# A nanobody against the Asticcacaulis UPF0033 domain-containing protein

Target, the UPF0033 domain-containing protein from Asticcacaulis: MTNLTKYIVDARGHRCPVPTLRLRKRLEETSQGTVVILWVDDPMAKVDVPHFCNKNNYIITSFNFEGDFMTFAVTRSGAD

Starting nanobody, numbered sequentially rather than by an antibody scheme: EVQLVESGGGLVQAGGSLRLSCVASGITLGNHQNAWYRQPPGNERDWVATIGSTRTVYADSVKGRFTVSRDNAKNTLYLQMNSLEPEDTATYYCWDFNGGIWGQGTLVTVSS

This is the structural model for those sequences.
């Protein structure tokens, strides 16, 4: 992996709606099928991120709790 | 109380098939993204597939062999596993992204 920061969206220290808006921007800037990793520590993100992804047809391929923040792996699975 | 219960695991020969079930109580799966994960013996959990409202996405290692479905009337997530290989041996877990809980897991052992 040659440039991991291109595919990582660090939204720690921010609250809704900033993490999901940054996630969408990066997903729209990368090719379809590319996995983008969101880093977030807003407690509401556990609810807000999945809801946002479901509404926008983004697919969560991984969720991890890293102790003091969460990570979501997210992809755009289709153009529609 | 929110609960996910996996079942359907067992011992199967390579090339065989199994269908796993995950019954949810205390939450409704139908408006959520749900996933299957697996944990091979001595390893970390690996993502297998995610089913959303309009699409299902699979890990490359299971694509074409595994199918996820959901029966909203029964509040149940399924994993149909075909053409099983010894590398598929793992404890399989279901996951609801909105509920944020794991089930207890069901063991699948694929013998050569």
């Amino acid at each position: 992996m040659t440039n991991l920061t291109k595919y990582i969206v660090d939204a720690r220290g921010h609250r809704c709606p900033v993490p999901t808006l940054r996630l969408r921007k990066r997903l729209e800037e990368t090719s379809q099928g590319t996995v983008v990793i969101l880093w977030v520590d807003d407690p509401m993100a556990k609810v807000d991120v999945p809801h946002f992804c479901n509404k926008n047809n983004y697919i969560i391929t991984s969720f991890n709790f890293e102790g003091d923040f969460m990570t979501f792996a997210v992809t755009r699975s289709g153009a529609d | 109380e929110v609960q996910l219960v996996e079942s359907g695991g067992g011992l199967v020969q390579a090339g065989g098939s199994l269908r796993l079930s995950c019954v949810a109580s205390g939450i409704t799966l139908g408006n959520h993204q749900n996933a299957w994960y697996r944990q091979p013996p001595g390893n970390e959990r690996d993502w297998v597939a995610t089913i959303g409202s309009t699409r299902t996405v699979y890990a490359d290692s299971v694509k074409g062999r595994f199918t996820v479905s959901r029966d909203n009337a029964k509040n149940t997530l399924y994993l149909q596993m075909n053409s099983l290989e010894p590398e598929d041996t793992a404890t399989y877990y279901c996951w609801d992204f909105n509920g944020g809980i794991w089930g207890q897991g069901t063991l699948v052992t694929v013998s050569s």

The structures here are computed, so every effect on binding is a prediction rather than a measurement.

## 1. Gly100 to Tyr

Gly100, in the binder's CDR3, only grazes Lys46 on a target helix. The modelling flags Gly100 to Tyr as probably tighter than the starting design, and this becomes the baseline.

The tyrosine lies against target Lys46 and Phe63 and hydrogen bonds to the Lys46 backbone, while binder Trp95 loses its contact with Phe63. The ring likely covers nonpolar surface that glycine cannot reach, since a lysine's hydrocarbon stem and a phenyl ring both make good partners for an aromatic side chain.

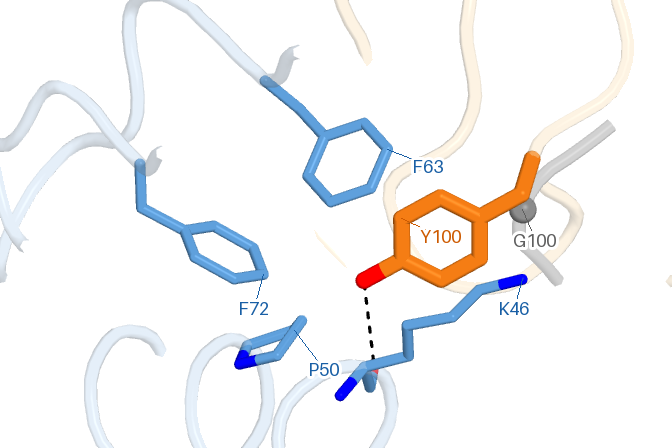
Gly100 to Tyr, with the old residue in gray, the new side chain in orange, and target Lys46, Pro50, Phe63 and Phe72 in blue. Here and below, any dashes link polar atoms that lie close in one sampled model; a bond that most other predictions lack is treated as absent in the text.

## 2. Tyr100 to Arg

Binder Tyr100, resting against target Lys46 and Phe63, now becomes a long, positively charged residue. Swapping in arginine is predicted to leave a far weaker binder, so the tyrosine stays.

No reliable bound arrangement emerges, which leaves no new contacts to inspect. Plausibly the mutation both removes the ring's packing and sets a like charge beside Lys46.

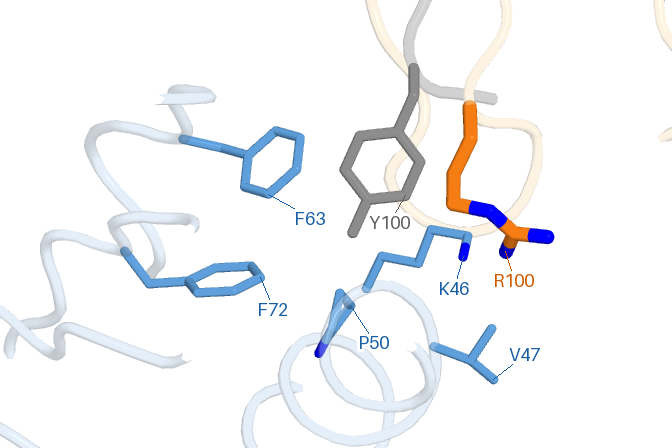
Tyr100 to Arg beside target Lys46, Val47, Pro50 and Phe63.

## 3. Thr50 to Trp

Thr50, in the binder's CDR2, sits against a target strand, touching Ile59 and hydrogen bonding to the backbone of Ile60. In the model, Thr50 to Trp seems to diminish affinity sharply, and it is dropped.

The binder can no longer be placed with confidence. I suspect that an indole is too bulky this close to the strand, and it also lacks threonine's hydroxyl.

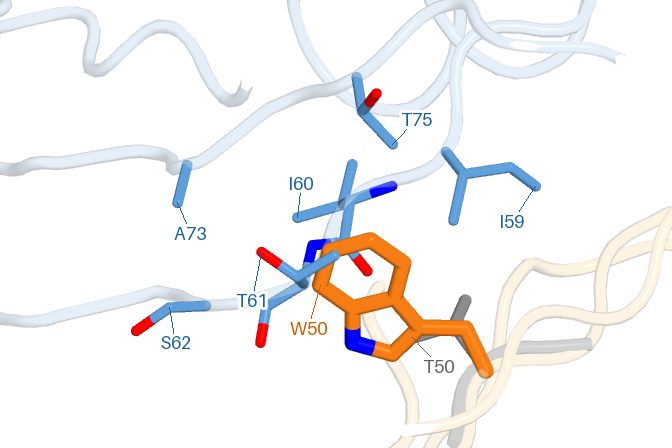
Thr50 to Trp, overlaid on the baseline pose, with target Ile59, Ile60, Thr61 and Ser62.

## 4. Gly52 to Phe and Tyr100 to Ser

Binder Gly52, in CDR2, just brushes target Ile59, while Tyr100 engages target Lys46 and Phe63. For the variant with Phe52 and Ser100, predicted binding deteriorates severely, and neither mutation is kept.

The complex is too uncertain to read. Serine cannot cover the surface that tyrosine does, and phenylalanine may disturb CDR2, but the effects cannot be separated.

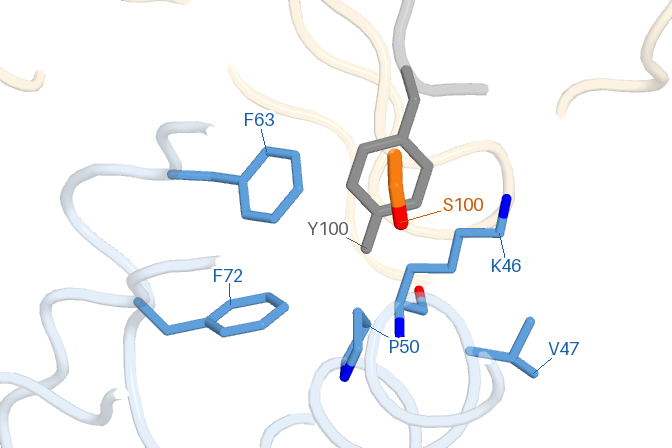
Tyr100 to Ser with target Lys46, Val47, Pro50 and Phe63.

## 5. Arg55 to Phe and Tyr100 to Ser

In the baseline, CDR2 Arg55 lies along target Ile59 and Gly78 and hydrogen bonds to the backbone at Ser77 and Ala79. Binder Tyr100 covers target Lys46 and Phe63. Evaluated together in the model, Arg55 to Phe and Tyr100 to Ser hurt binding badly, and the baseline stands.

There is no trustworthy pose. Phenylalanine cannot replace arginine's side-chain hydrogen bonds, but Ser100 is present again, so the cost at position 55 is unknown.

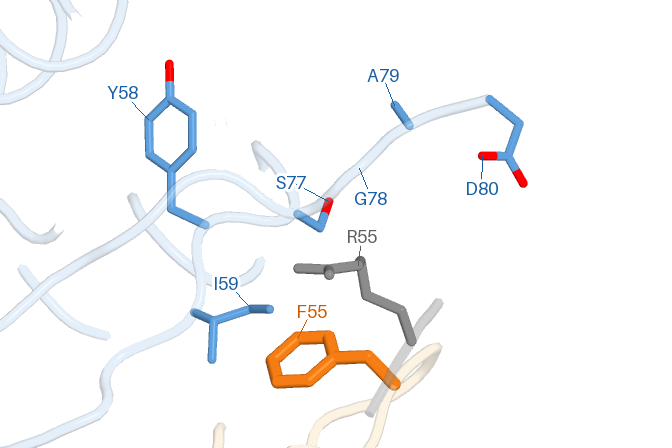
Arg55 to Phe near target Ile59, Ser77, Gly78, Ala79 and Asp80.

## 6. Gly52 to Asp

Here binder Gly52, with its glancing contact to target Ile59, changes alone. Gly52 to Asp is computed to be strongly unfavorable for binding and is set aside.

The model finds no convincing placement, and so slight an original contact does not explain the loss. Glycine may permit a loop shape or a close approach that side chains disturb.

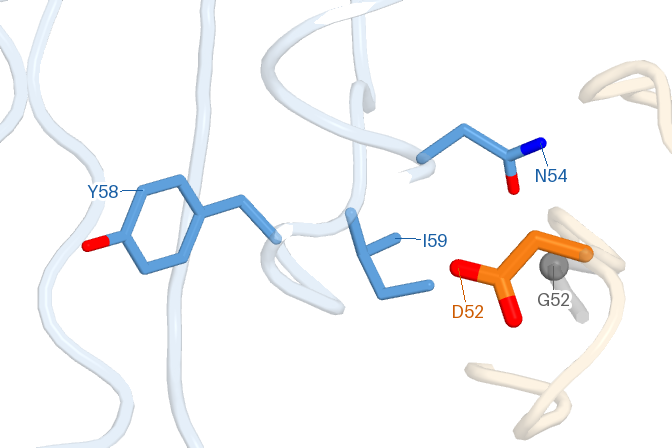
Gly52 to Asp, superposed on the baseline pose, with target Asn54, Tyr58 and Ile59.

## 7. Asn31 to Asp and Phe97 to Asn

Binder Asn31, in CDR1, scarcely reaches target Asn54, whereas Phe97, in CDR3, rests on target Pro50 and Ile60. The prediction marks this pair of mutations as probably much looser than the baseline, and both are discarded.

The binding mode is left unresolved. Losing a ring that bridges the target's helix and strand is a plausible cause, though the new charge at position 31 could contribute.

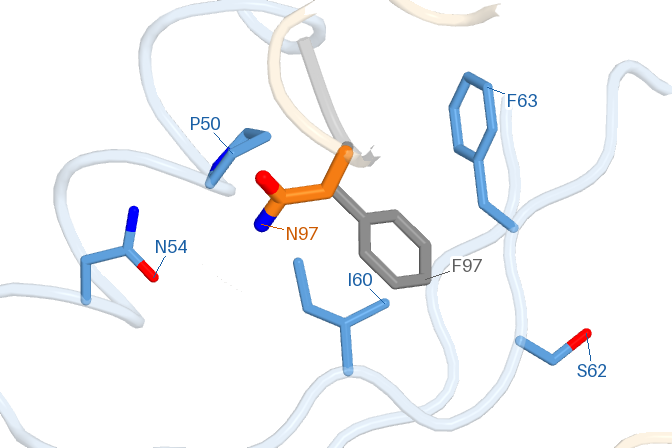
Phe97 to Asn among target Pro50, Asn54, Ile60 and Phe63.

## 8. Phe97 to Thr

This design changes only binder Phe97, the ring against target Pro50 and Ile60. Putting in threonine is expected to make the nanobody a much weaker binder, so the baseline is unchanged.

No dependable structure results, but this time the loss belongs to position 97. A short, partly polar side chain probably cannot fill the space between helix and strand.

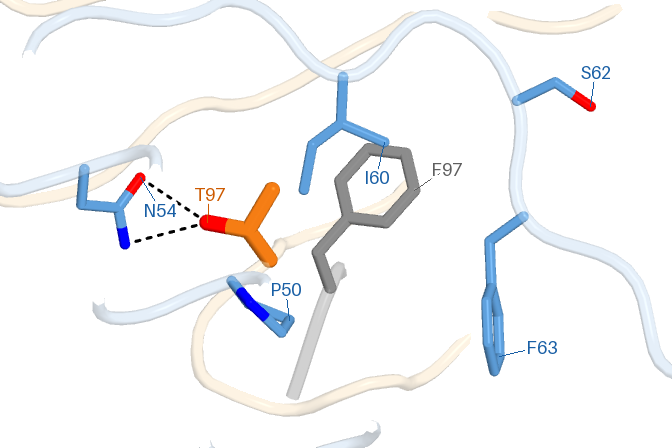
Phe97 to Thr with target Pro50, Ile60, Ser62 and Phe63.

## 9. Gln33 to Tyr and Ser53 to His

Binder Gln33, in CDR1, hydrogen bonds to the target backbone at Tyr58 and Ile60 and leans on Ile59. Ser53, in CDR2, lightly touches target Asn54 and Asn57. Together, Gln33 to Tyr and Ser53 to His seem to cut predicted affinity steeply, and neither goes forward.

The pose is uncertain. Glutamine's amide can both donate to and accept from an exposed strand backbone, with a geometry that tyrosine is unlikely to copy. The histidine may carry its own cost.

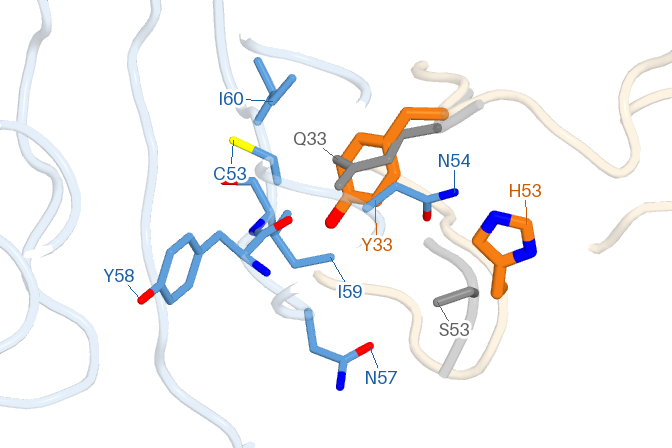
Gln33 to Tyr and Ser53 to His, laid onto the baseline pose, with target Asn54, Asn57, Tyr58, Ile59 and Ile60.

## 10. Thr54 to His and Tyr100 to Glu

Binder Thr54, in CDR2, touches and hydrogen bonds to Asn57 in a target loop, and Tyr100 sits against target Lys46 and Phe63. With His54 and Glu100, modelled binding deteriorates greatly, so the baseline holds.

One might imagine glutamate pairing with Lys46, but there is no credible complex to support that. This patch may value nonpolar cover above complementary charge, although the change at position 54 clouds the comparison.

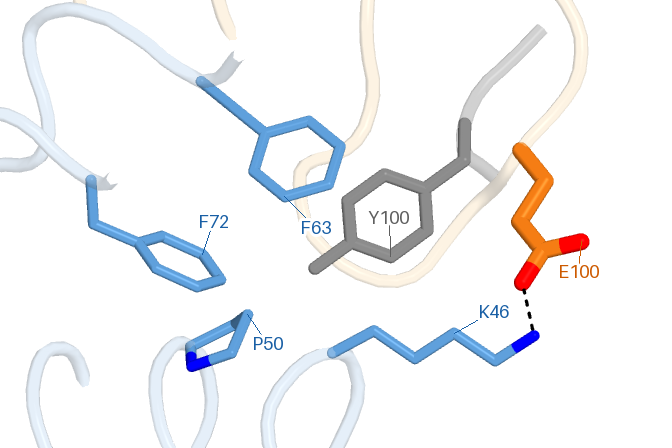
Tyr100 to Glu facing target Lys46, Pro50, Phe63 and Phe72.

## 11. Gln33 to Ile and Thr50 to Val

Binder Gln33 and Thr50 both contact target Ile59 and hydrogen bond to the backbone next to it. When Gln33 to Ile and Thr50 to Val are evaluated, they hurt predicted binding heavily, and both are rejected.

The binder has no well-defined position. Valine is nearly the shape of threonine, but neither new side chain can hydrogen bond. Leaving the target backbone without polar partners is a likely cause, though I cannot apportion it between the mutations.

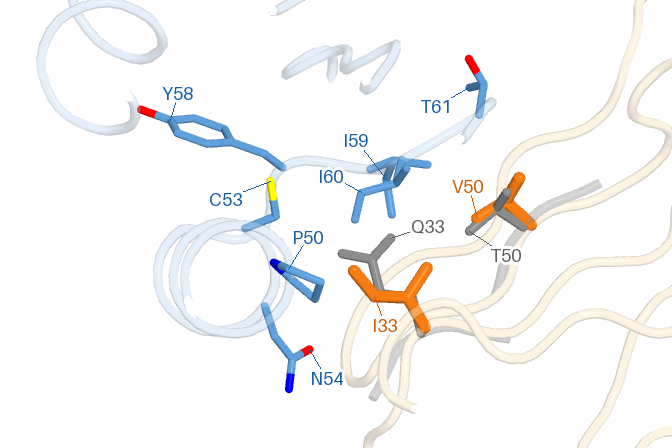
Gln33 to Ile and Thr50 to Val, overlaid on the baseline pose, with target Tyr58, Ile59, Ile60 and Thr61.

## 12. Thr50 to Tyr

Binder Thr50, which meets target Ile59 and the Ile60 backbone, becomes another hydroxyl-bearing residue. Thr50 to Tyr is predicted to be highly unfavorable for binding, and threonine remains.

The model gives no firm pose. Tyrosine carries its hydroxyl much farther from the main chain, so, as with tryptophan, the ring probably crowds a site suited to a small polar group.

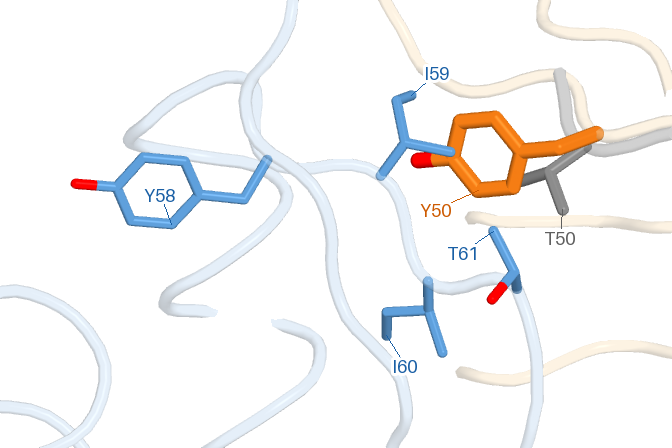
Thr50 to Tyr, placed on the baseline pose, with target Tyr58, Ile59, Ile60 and Thr61.

## 13. Asn34 to Ile and Phe97 to Tyr

Binder Asn34, in CDR1, makes no persistent contact with the target, while Phe97 lies on target Pro50 and Ile60. Asn34 to Ile with Phe97 to Tyr seems to enhance modelled affinity greatly, and both join Tyr100 in the new baseline.

Tyr97 runs along the target strand from Ile60 through Phe63, hydrogen bonding to the backbone of Thr61 and Ser62. Binder Gln33 shifts its packing from target Ile59 to Ile60 and gains a hydrogen bond to Asn54, and binder Thr50 now also presses against Ile60.

The added hydroxyl plausibly anchors the ring to the strand. Ile34 still has no lasting target contact, but it could help by stabilizing the binder's fold, so the credit belongs to the pair.

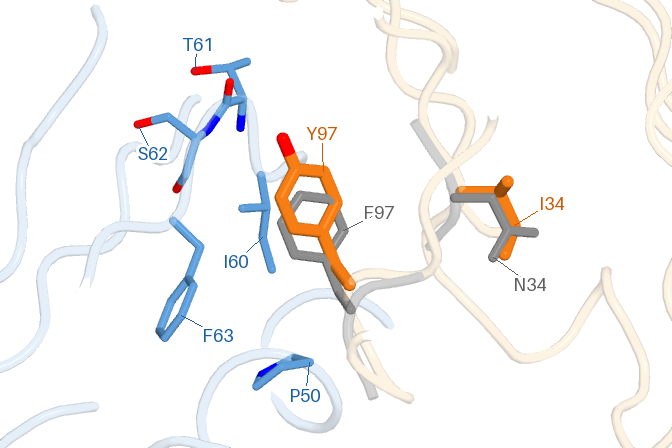
Phe97 to Tyr and Asn34 to Ile, with target Pro50, Ile60, Thr61, Ser62 and Phe63.

## 14. Tyr97 to Asn

Binder Tyr97, spanning target Ile60 to Phe63, changes while Ile34 stays in place. For the Asn97 variant, binding is expected to fall far below the baseline, so tyrosine is retained.

Asparagine touches Ile60 and hydrogen bonds to its backbone, but the contacts with Thr61, Ser62 and Phe63 are gone. Binder Gln33 slips off target Asn54 and Ile60 back onto Ile59, and Thr50 also loses its packing against Ile60. Position 97 apparently needs a ring's reach and surface, which a hydrogen bond alone cannot replace.

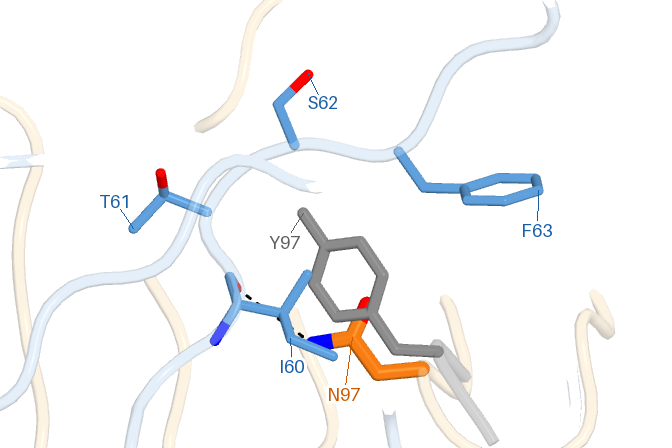
Tyr97 to Asn alongside target Ile60, Thr61, Ser62 and Phe63.

## 15. Gly52 to Gln and Asn98 to Met

Binder Gly52 skims target Asn54 and Ile59, and Asn98, in CDR3, rests on target Pro50. On evaluation, Gly52 to Gln with Asn98 to Met hurts computed binding severely, and neither is adopted.

Yet Gln52 hydrogen bonds to target Asn54 and Asn57, and Met98 spreads over target Pro50, His51 and Asn54. Meanwhile binder Gln33 lets go of Asn54, and binder Ser53 loses its hydrogen bond to Asn57. The new side chains may displace better interactions, but the contacts do not clearly explain so large a drop.

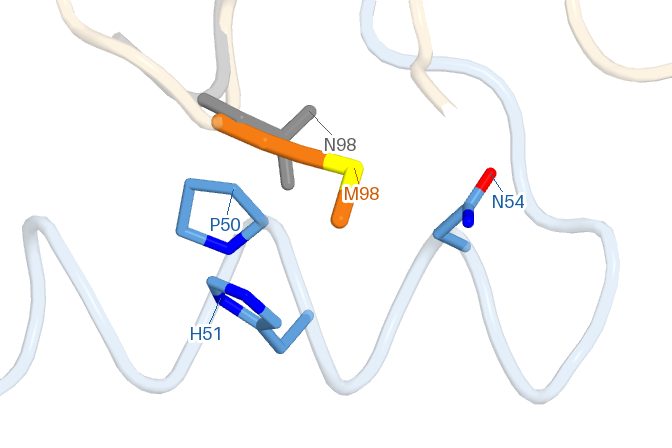
Asn98 to Met with target Pro50, His51 and Asn54.

## 16. Thr56 to Lys and Tyr100 to Ser

Binder Thr56, in CDR2, has only marginal contact with target Ser77, while Tyr100 still engages target Lys46 and Phe63. The combination of Lys56 and Ser100 is very unfavorable for predicted binding and is not kept.

Lys56 finds no stable partner, and Ser100 hardly reaches Lys46. Binder Tyr97 also gives up target Thr61 and picks up Pro50. I infer that the ring at position 100 may help seat Tyr97, though an effect of the lysine cannot be excluded.

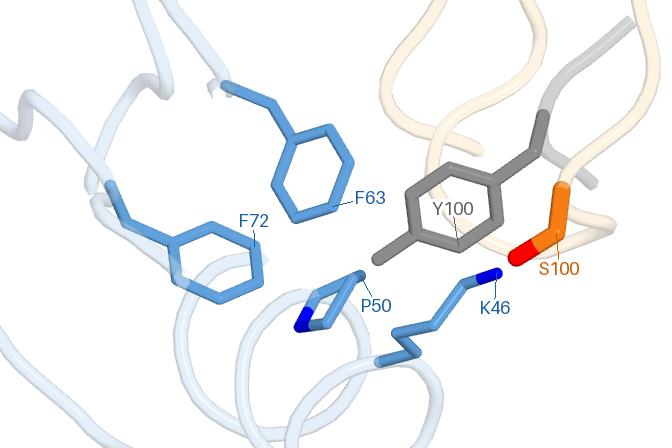
Tyr100 to Ser near target Lys46, Pro50, Phe63 and Phe72.

## What this target wants from a binder

The best design overall is design 13: EVQLVESGGGLVQAGGSLRLSCVASGITLGNHQIAWYRQPPGNERDWVATIGSTRTVYADSVKGRFTVSRDNAKNTLYLQMNSLEPEDTATYYCWDYNGYIWGQGTLVTVSS

It carries Asn34 to Ile, Phe97 to Tyr and Gly100 to Tyr. It is predicted to bind far better than the start, with moderate confidence in the modelled interface.

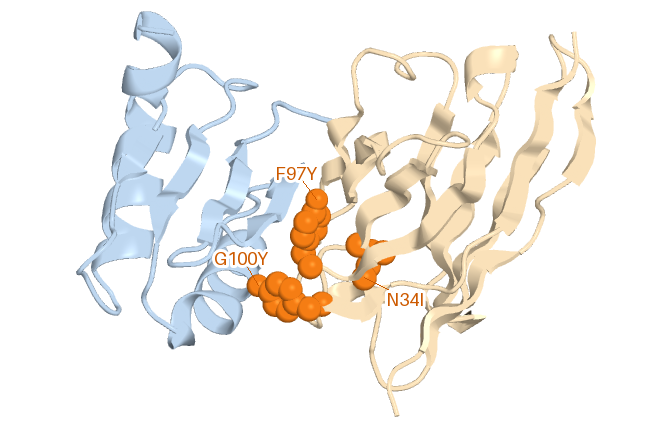
The final complex, with the target in pale blue, the binder in pale orange, and the changed side chains Ile34, Tyr97 and Tyr100 as orange spheres.

The predictions favor CDR3 aromatics that can also hydrogen bond to backbone: Tyr97, accompanied by Ile34, along target Ile60 to Phe63, and Tyr100 against target Lys46 and Phe63. They also favor keeping binder Gln33 and the small Thr50 as polar partners for the backbone around target Ile60, along with glycine at binder position 52. Nearby, binder Ser53 and Thr54 hydrogen bond to target Asn57, and binder Arg55 and Val57 cover target Ile59, though none of these is tested alone.

The models argue against small or charged replacements for the CDR3 rings, bulky aromatics at position 50, and added side chains at position 52. They also suggest caution with new contacts that come at the expense of existing hydrogen bonds.